# Side-chain replacements in a nanobody against a lipocalin-like protein

The target was a lipocalin-like domain-containing protein from Chitinophagaceae. Its site combined loop and helix residues, with hydrophobic side chains alongside polar and acidic ones.

Target sequence: MKHTFPFLLAALLLLAITSCSKSDDERGASTAVATSLRSGTWRVTTYSDNGADETTDFNSFTFIFTNSGTVTATNSILTANGTWSTGIDDSKHKLNLNFSSPAFFSEISEDWEIVSQSSTQVSLRHVSGGSGEIDLLVFQKN

Starting nanobody (VHH) sequence: DVQLVESGGGLVQPGGSLRLSCAASESISRIPYVAWYRQGPGEQRELVAVIEIDGSTNYADSVKGRFTISRDNAKNMVYLLMSNLRPEDTAVYYCNRDPNSPWGQGTQVTVSS

Predicted complex (target, then binder):
Amino acid sequence: MKHTFPFLLAALLLLAITSCSKSDDERGASTAVATSLRSGTWRVTTYSDNGADETTDFNSFTFIFTNSGTVTATNSILTANGTWSTGIDDSKHKLNLNFSSPAFFSEISEDWEIVSQSSTQVSLRHVSGGSGEIDLLVFQKN
Amino acid sequence: DVQLVESGGGLVQPGGSLRLSCAASESISRIPYVAWYRQGPGEQRELVAVIEIDGSTNYADSVKGRFTISRDNAKNMVYLLMSNLRPEDTAVYYCNRDPNSPWGQGTQVTVSS
């Protein structure tokens, strides 16, 4: 008499979908900038609007970047309030700034490409899509 | 750099009025803000009024309702209209475009009976 063993083990096919999205921790520059900016206070040492040096519009302000994504800039006369974030967009490391007031802070309220960075300096540029105009912005830690 | 020159000071009686002028060497239509300051005898320089490029204004509490800051972009001028002047308004008045810019010579206002 032959015994037949039925296979009783239904193989649970676990489809492990290994979908890894890269995080900001893997990219370096945008993560490093975010870490640096959260520490201490900062000032503008360069602002160039398509080659025109307008640094004096901003260099009297002290900037504070919070972990919650707010930024304030103050001098003895005015206070500017805004938001900031970092990330990668179109394979570029970005610092995003968006100031709600005063109105002239709209000039630095851009999606800035991070050109270089250290623990004490962040160098940024922005290229206007239609015109190709180049703006430069440099933060220096106080 | 933009140069700012103050004028229009003088001797006035209490309750009187003066208009100070701040003349710019270049167009003020691109200057984000201009402020008036004053320095009384033995005092530190203090902010009096500010006008922003969009026309927004702010005043020190000691001058609210008596002083009016204005700008005329066509003339490259910023004005401080001072009304109901008091002896404590006696000071050298300065205009400046930001706290880090060099100070001008100022213009003397003397309120005396």

Numbering is sequential along each chain and follows no antibody scheme. All structures and all gains or losses in binding were computed, and none was checked by experiment.

At the start, the binder's first complementarity-determining region (CDR1) placed Pro32 against target Asp57 and Phe104, while its Arg30 formed a salt bridge with target Glu54. Binder Tyr33 lay against target Phe61, Ile77, Leu78 and Phe104 and hydrogen-bonded to Asn75. Binder Ala35, Tyr37, Leu47 and Val50 gathered around target Ile77, and Pro99 in CDR3 rested on target Ser60, Asn75 and Ile77. This design was the initial running best.

## Candidate 1: p.Pro32Ile and p.Tyr33Phe

The CDR1 replacements p.Pro32Ile and p.Tyr33Phe gave a much poorer predicted binder than the start. The complex could not be modelled reliably, so the new contacts were unknown. Phenylalanine lacks the hydroxyl that had reached target Asn75, and isoleucine lacks proline's backbone constraint; either loss may have mattered.

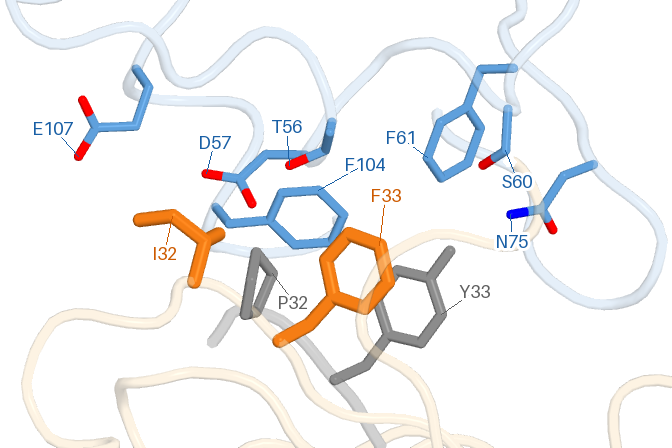
Binder p.Tyr33Phe and p.Pro32Ile, with old side chains in gray, new ones in orange and target residues, including Asp57, Asn75 and Phe104, in blue. Each close-up shows one of several predicted models, with close polar atoms joined by dashes; the text goes by what most predictions agree on, which may be fewer bonds.

## Candidate 2: p.Arg97Tyr and p.Asn100Gly

In CDR3, p.Arg97Tyr with p.Asn100Gly was predicted to impair binding severely. Binder Arg97 had only grazed target Thr56 and Asp57, as Asn100 had target Asn59 and Ser60. Such light contacts did not explain why the candidate had no dependable placement.

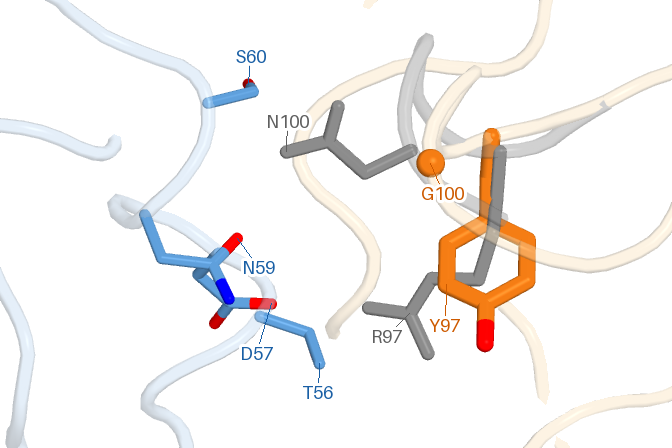
Binder p.Asn100Gly and p.Arg97Tyr, overlaid on the earlier design's pose near target Thr56, Asp57, Asn59 and Ser60.

## Candidate 3: p.Pro32Arg and p.Arg97Ser

With p.Pro32Arg and p.Arg97Ser, the nanobody was less likely to bind, by the model. Binder Arg32 kept proline's packing partners and added salt bridges to target Asp57 and Glu107, while Ser97 just brushed target Ile77. However, binder Arg30 lost its salt bridge and Val50 its packing, losses that may have outweighed the new charge pairs.

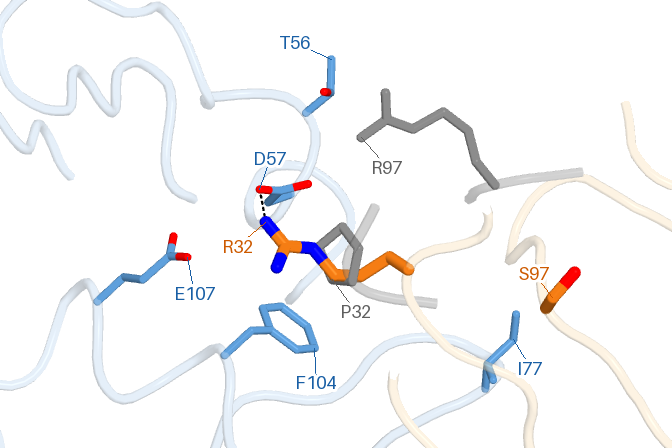
Binder p.Pro32Arg and p.Arg97Ser with target Asp57, Ile77, Phe104 and Glu107.

## Candidate 4: p.Ile53Ser, p.Pro99Ser and p.Ser101Ala

Combining p.Ile53Ser, p.Pro99Ser and p.Ser101Ala produced a poorer predicted binder. Binder positions 53 and 101 had no persistent target contact before or after. At position 99, serine traded proline's packing for a hydrogen bond to target Ser76, although this visible change was not necessarily the cause.

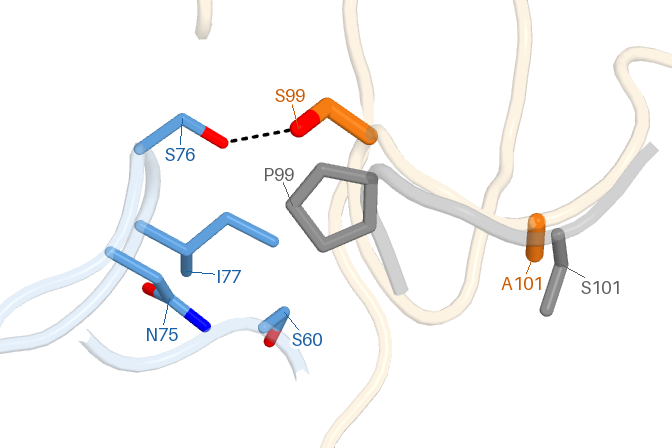
Binder p.Pro99Ser and p.Ser101Ala with target Ser60, Asn75, Ser76 and Ile77.

## Candidate 5: p.Pro99Ser and p.Asn100Glu

Pairing p.Pro99Ser with p.Asn100Glu made binding much less likely, by the model, and left the nanobody's placement uncertain. The proline ring that had met target Ser60, Asn75 and Ile77 was gone. Binder Glu100 also brought negative charge toward an already acidic site, a possible further cost.

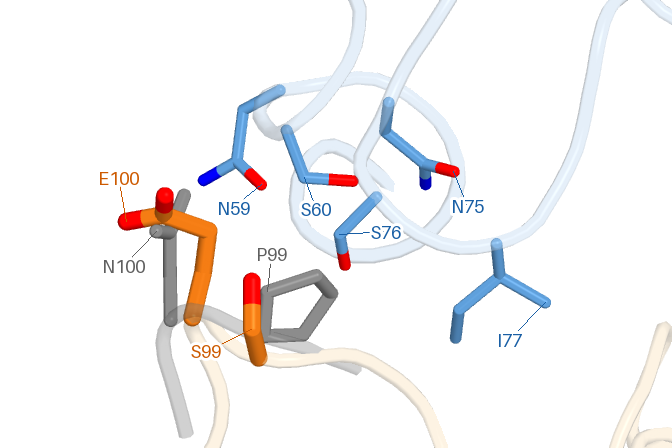
Binder p.Pro99Ser and p.Asn100Glu with target Asn59, Ser60, Asn75 and Ile77.

## Candidate 6: p.Pro32Arg, p.Tyr33Phe and p.Arg97Lys

Together, p.Pro32Arg, p.Tyr33Phe and p.Arg97Lys were predicted to impair binding greatly. No trustworthy complex emerged. Because binder Arg32 had allowed a defined interface in candidate 3, suspicion fell more on the missing Tyr33 hydroxyl, on Lys97 or on the combination.

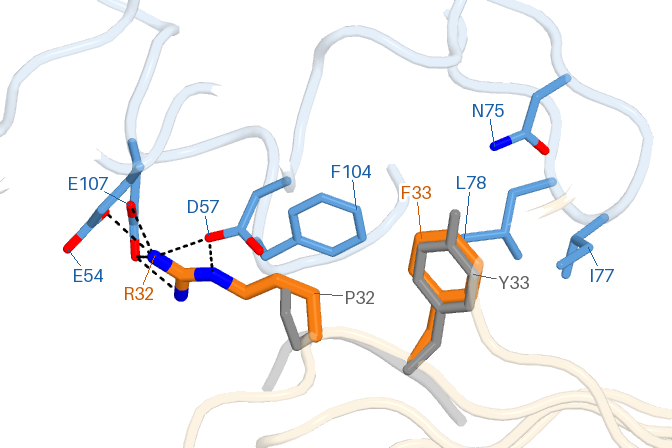
Binder p.Tyr33Phe and p.Pro32Arg with target Asp57, Asn75, Phe104 and Glu107.

## Candidate 7: p.Val50Ala and p.Arg97Leu

The candidate carrying p.Val50Ala and p.Arg97Leu was a far poorer predicted binder, with no reliable position on the target. In CDR2, alanine offered less hydrophobic surface where valine had met target Ile77. In CDR3, leucine removed a positive charge near target Asp57. Either could have contributed.

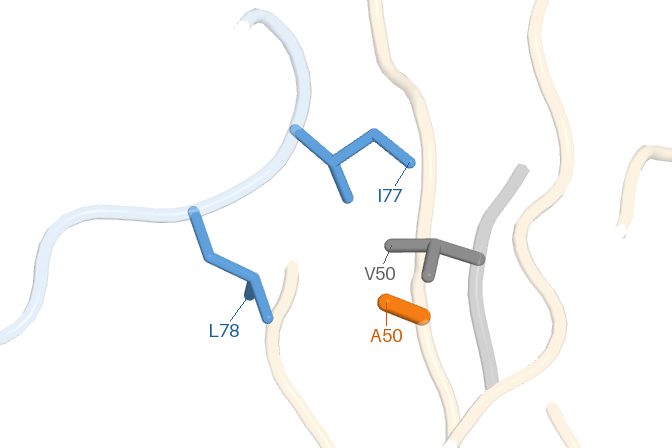
Binder p.Val50Ala with target Ile77 and Leu78.

## Candidate 8: p.Tyr33Glu and p.Val50Ile

By the model, p.Tyr33Glu with p.Val50Ile left the nanobody much less likely to bind, and its contacts could not be assigned. Isoleucine was a modest enlargement. Glutamate seemed the likelier problem, since it put a charge where an aromatic ring had lain among target Phe61, Ile77, Leu78 and Phe104.

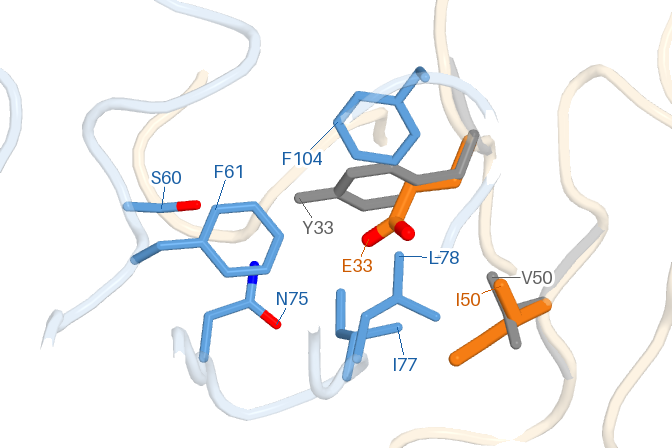
Binder p.Tyr33Glu and p.Val50Ile, overlaid on the earlier design's pose near target Phe61, Ile77, Leu78 and Phe104.

## Candidate 9: p.Val50Leu, p.Glu52Leu and p.Asn100Gln

The replacements p.Val50Leu, p.Glu52Leu and p.Asn100Gln were predicted to improve binding over the start, and all three entered the running best. In CDR2, Glu52 had only skimmed target Leu78 and Pro102, whereas Leu52 nestled against both and against Phe104. Binder Leu50 met target Leu78 where valine had met Ile77, and the longer Gln100 made firmer contact with target Ser60, which binder Pro99 released.

Burying a carboxylate means stripping away its water, so leucine plausibly suited this hydrophobic patch better than glutamate. Its share of the gain was not isolated.

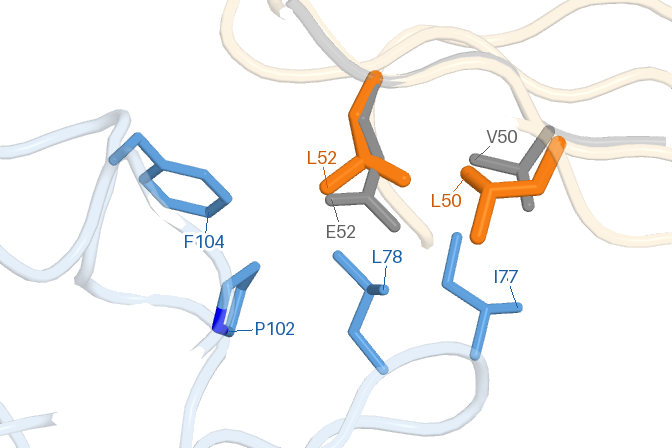
Binder p.Glu52Leu and p.Val50Leu with target Ile77, Leu78, Pro102 and Phe104.

## Candidate 10: p.Ile53Arg, p.Asn58Lys and p.Pro99Ser

Adding p.Ile53Arg, p.Asn58Lys and p.Pro99Ser gave a better predicted binder than candidate 9, and it became the running best. Neither CDR2 position had held a lasting contact, but Arg53 now formed a salt bridge with target Glu107, and Lys58 brushed target Ile77 and Leu78. Binder Ser99 gave up proline's packing and only grazed target Ser76, while binder Asp98 gained a hydrogen bond to target Ser60.

The new polar contacts may have supplied the gain. Serine at binder position 99 had now accompanied both outcomes, so its own effect remained unclear.

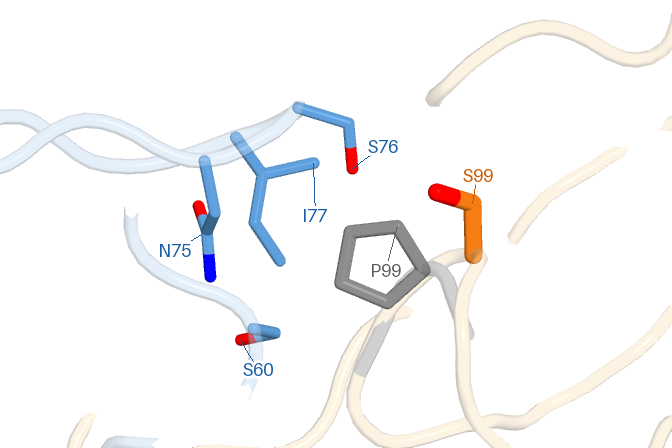
Binder p.Pro99Ser with target Ser60, Asn75, Ser76 and Ile77.

## Candidate 11: p.Lys58Asn and p.Asp98Ser

With p.Lys58Asn and p.Asp98Ser, the nanobody was much more likely to bind than candidate 10, by the model, and both were carried into the running best. The restored binder Asn58 lay against target Ile77 and hydrogen-bonded to its backbone. Binder Ser98 hydrogen-bonded to target Asn59, where aspartate had engaged Ser60.

Elsewhere, binder Leu47 gained packing with target Asn75, and binder Gln100 with target Asn59. Binder Tyr33 lost its bond to target Asn75 and its packing with Ile77 and Leu78. Short, neutral polar side chains may have fitted these target loops better than charged ones, letting the interface resettle.

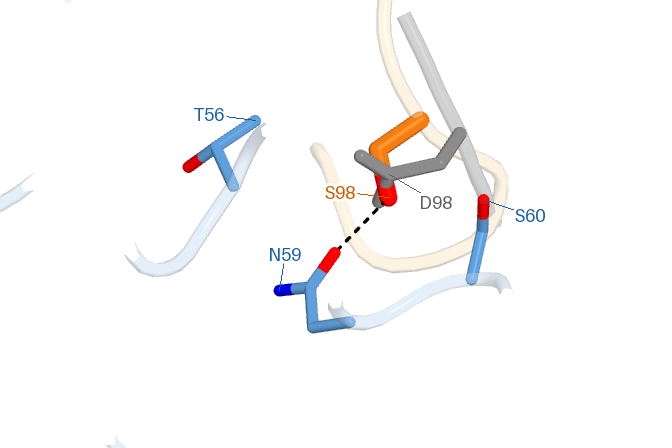
Binder p.Asp98Ser near target Thr56, Asn59 and Ser60, with the old binder overlaid on the new pose.

## Candidate 12: p.Tyr33Trp, p.Leu50Phe and p.Ser99Ala

Relative to candidate 11, p.Tyr33Trp, p.Leu50Phe and p.Ser99Ala were predicted to impair binding sharply. Binder Tyr33 had by then been hydrogen-bonding to target Ser60 and lying against Phe61 and Phe104; tryptophan met only Ile77 and Phe104. Binder Phe50 kept leucine's partners, target Ile77 and Leu78, and Ala99 made only glancing contacts.

Binder Asn58 and Ser98 lost their hydrogen bonds, although Arg53 regained a salt bridge to target Glu107. The larger rings may have displaced the polar contacts.

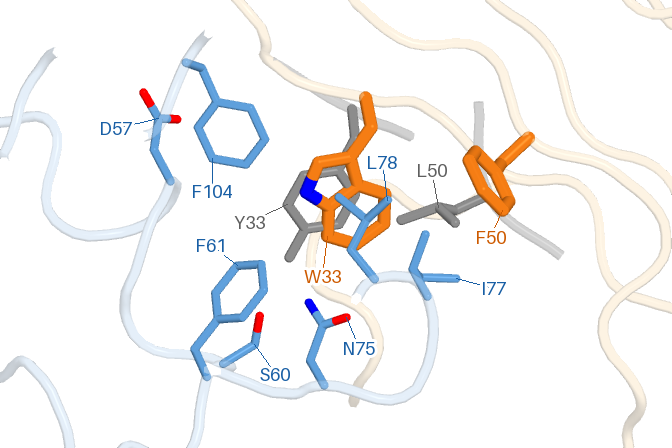
Binder p.Tyr33Trp and p.Leu50Phe with target Ser60, Phe61, Ile77, Leu78 and Phe104.

## Candidate 13: p.Leu50Ile, p.Leu52Glu and p.Ser98Glu

Introducing p.Leu50Ile, p.Leu52Glu and p.Ser98Glu yielded a much poorer predicted binder whose interface could not be defined. Charges replaced the leucine beside target Phe104 and the serine bonded to target Asn59, plausibly disturbing both regions. Isoleucine's different branching may also have mattered.

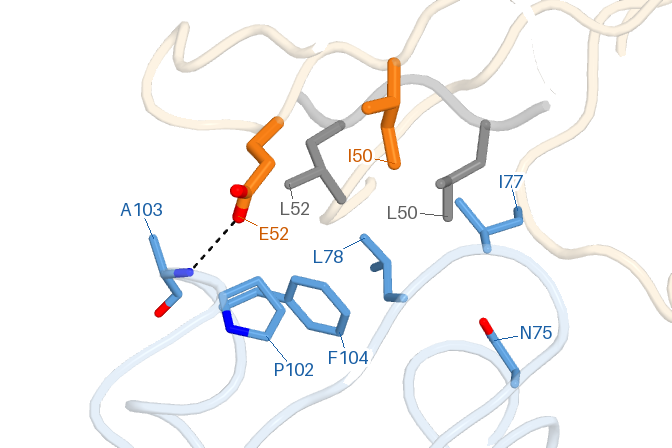
Binder p.Leu52Glu and p.Leu50Ile with target Ile77, Leu78, Pro102 and Phe104.

## Candidate 14: p.Tyr59Trp and p.Ser98Thr

The pair p.Tyr59Trp and p.Ser98Thr made binding far less likely, by the model. Binder position 59 in CDR2 only grazed target Ile77 with either ring. Binder Thr98 kept the hydrogen bond to target Asn59 and added packing with Thr56, while binder Ser99 settled against target Ser60. These contacts did not account for the decline.

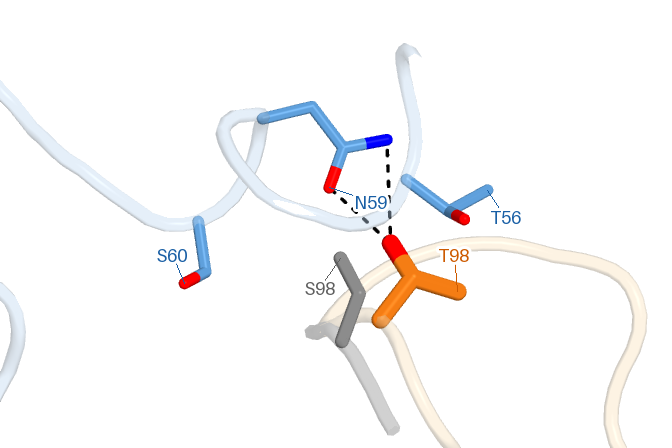
Binder p.Ser98Thr with target Thr56, Asn59 and Ser60.

## Candidate 15: p.Arg53Tyr and p.Asn58Trp

In CDR2, p.Arg53Tyr and p.Asn58Trp were predicted to impair binding heavily, leaving no credible arrangement of the complex. In the running best, Arg53 only brushed target Phe104, but Asn58 held the backbone of target Ile77. Bulky tryptophan probably could not reproduce the small amide's geometry, though the lost arginine charge may also have counted.

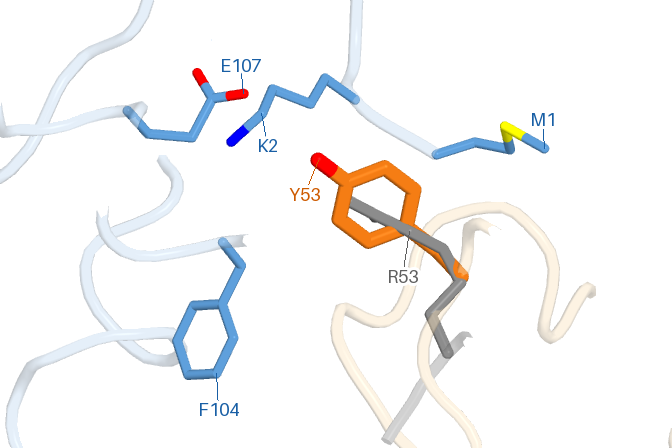
Binder p.Arg53Tyr with target Met1, Lys2, Phe104 and Glu107.

## Candidate 16: p.Leu52Met and p.Arg53Gly

The candidate with p.Leu52Met and p.Arg53Gly was a far poorer predicted binder and could not be placed with confidence. Methionine is more flexible than the leucine that had met target Phe104, and glycine frees the backbone, so together they may have loosened CDR2.

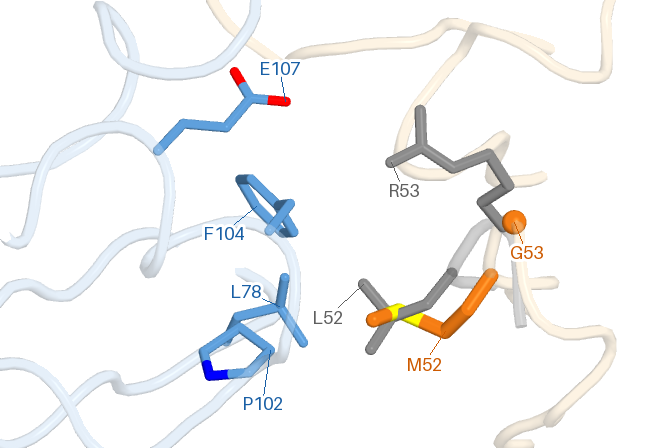
Binder p.Leu52Met and p.Arg53Gly with target Leu78, Pro102, Phe104 and Glu107.

## Candidate 17: p.Leu52Phe and p.Ser99Tyr

After p.Leu52Phe and p.Ser99Tyr, the nanobody was much less likely to bind, by the model. Binder Phe52 reached target Leu78 and Pro102 as well as Phe104, while Tyr99 merely skimmed target Asn59 and Ser60. Binder Tyr33 switched its hydrogen bond from target Ser60 to the Asp57 backbone, and binder Leu47 and Leu50 lost target Asn75 and Leu78, respectively. Extra bulk apparently came at the expense of the surrounding fit.

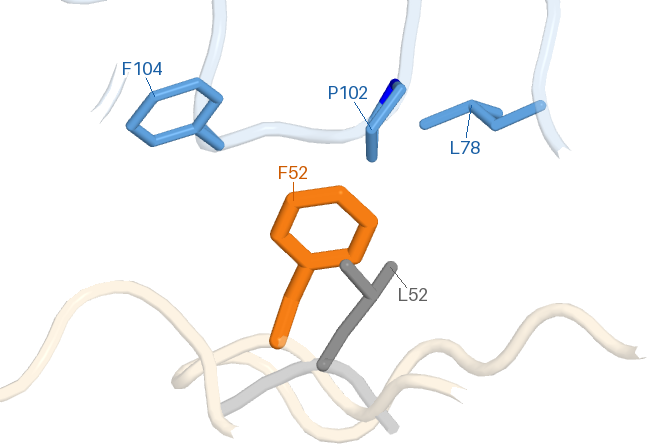
Binder p.Leu52Phe with target Leu78, Pro102 and Phe104.

## Candidate 18: p.Leu50Lys, p.Arg97Lys and p.Ser98Val

The set p.Leu50Lys, p.Arg97Lys and p.Ser98Val was predicted to impair binding severely and gave no dependable complex. Each offered a possible reason. Binder Lys50 put charge where leucine had met target Ile77 and Leu78, Lys97 might not have preserved the running best's salt bridge from Arg97 to target Asp57, and Val98 had no hydroxyl for target Asn59.

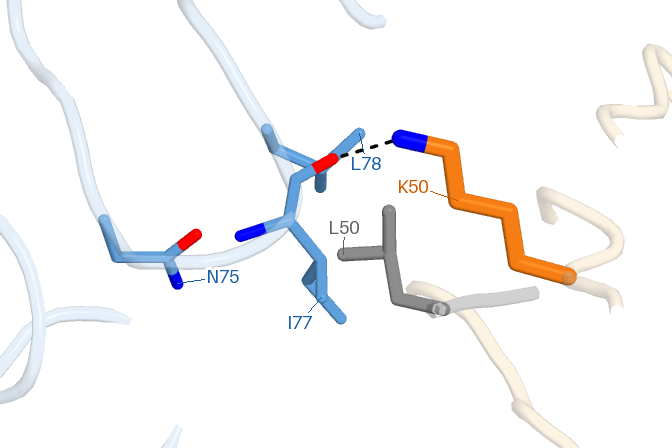
Binder p.Leu50Lys with target Asn75, Ile77 and Leu78.

## The overall best design

Candidate 11 was the overall best, a much better predicted binder than the start, with a confidently modelled interface. It carried p.Val50Leu, p.Glu52Leu, p.Ile53Arg, p.Asp98Ser, p.Pro99Ser and p.Asn100Gln, with position 58 back at asparagine.

Final sequence: DVQLVESGGGLVQPGGSLRLSCAASESISRIPYVAWYRQGPGEQRELVALILRDGSTNYADSVKGRFTISRDNAKNMVYLLMSNLRPEDTAVYYCNRSSQSPWGQGTQVTVSS

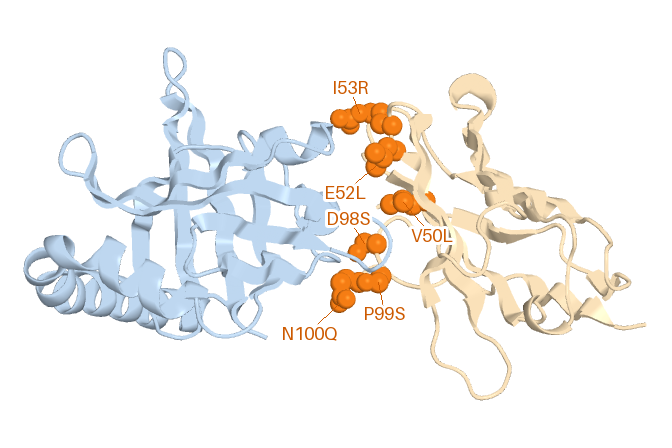
The whole final complex, with the target in pale blue, the binder in pale orange and side chains that differ from the start as orange spheres.

## What this target wants from a binder

The predictions favored medium-sized hydrophobic side chains against target Ile77, Leu78 and Phe104, supplied by framework Leu47 and by Leu50 and Leu52 in CDR2. They also favored keeping binder Pro32 against target Asp57 and Phe104, and binder Tyr33, which offered a ring to target Phe61 and Phe104 and a hydrogen bond to Ser60.

Around that core, the preferred binder residues were polar: Asn58 for the backbone of target Ile77, Arg97 for the charge of target Asp57, and a small Ser98 with Gln100 for target Asn59.

Because replacements always came in groups, these preferences remained inferences. Within that limit, the predictions favored avoiding charge at binder positions 33, 50 and 52, bulkier aromatic side chains at 33, 50, 52 and 58, anything larger than serine at 98, and the loss of Tyr33 or Arg97.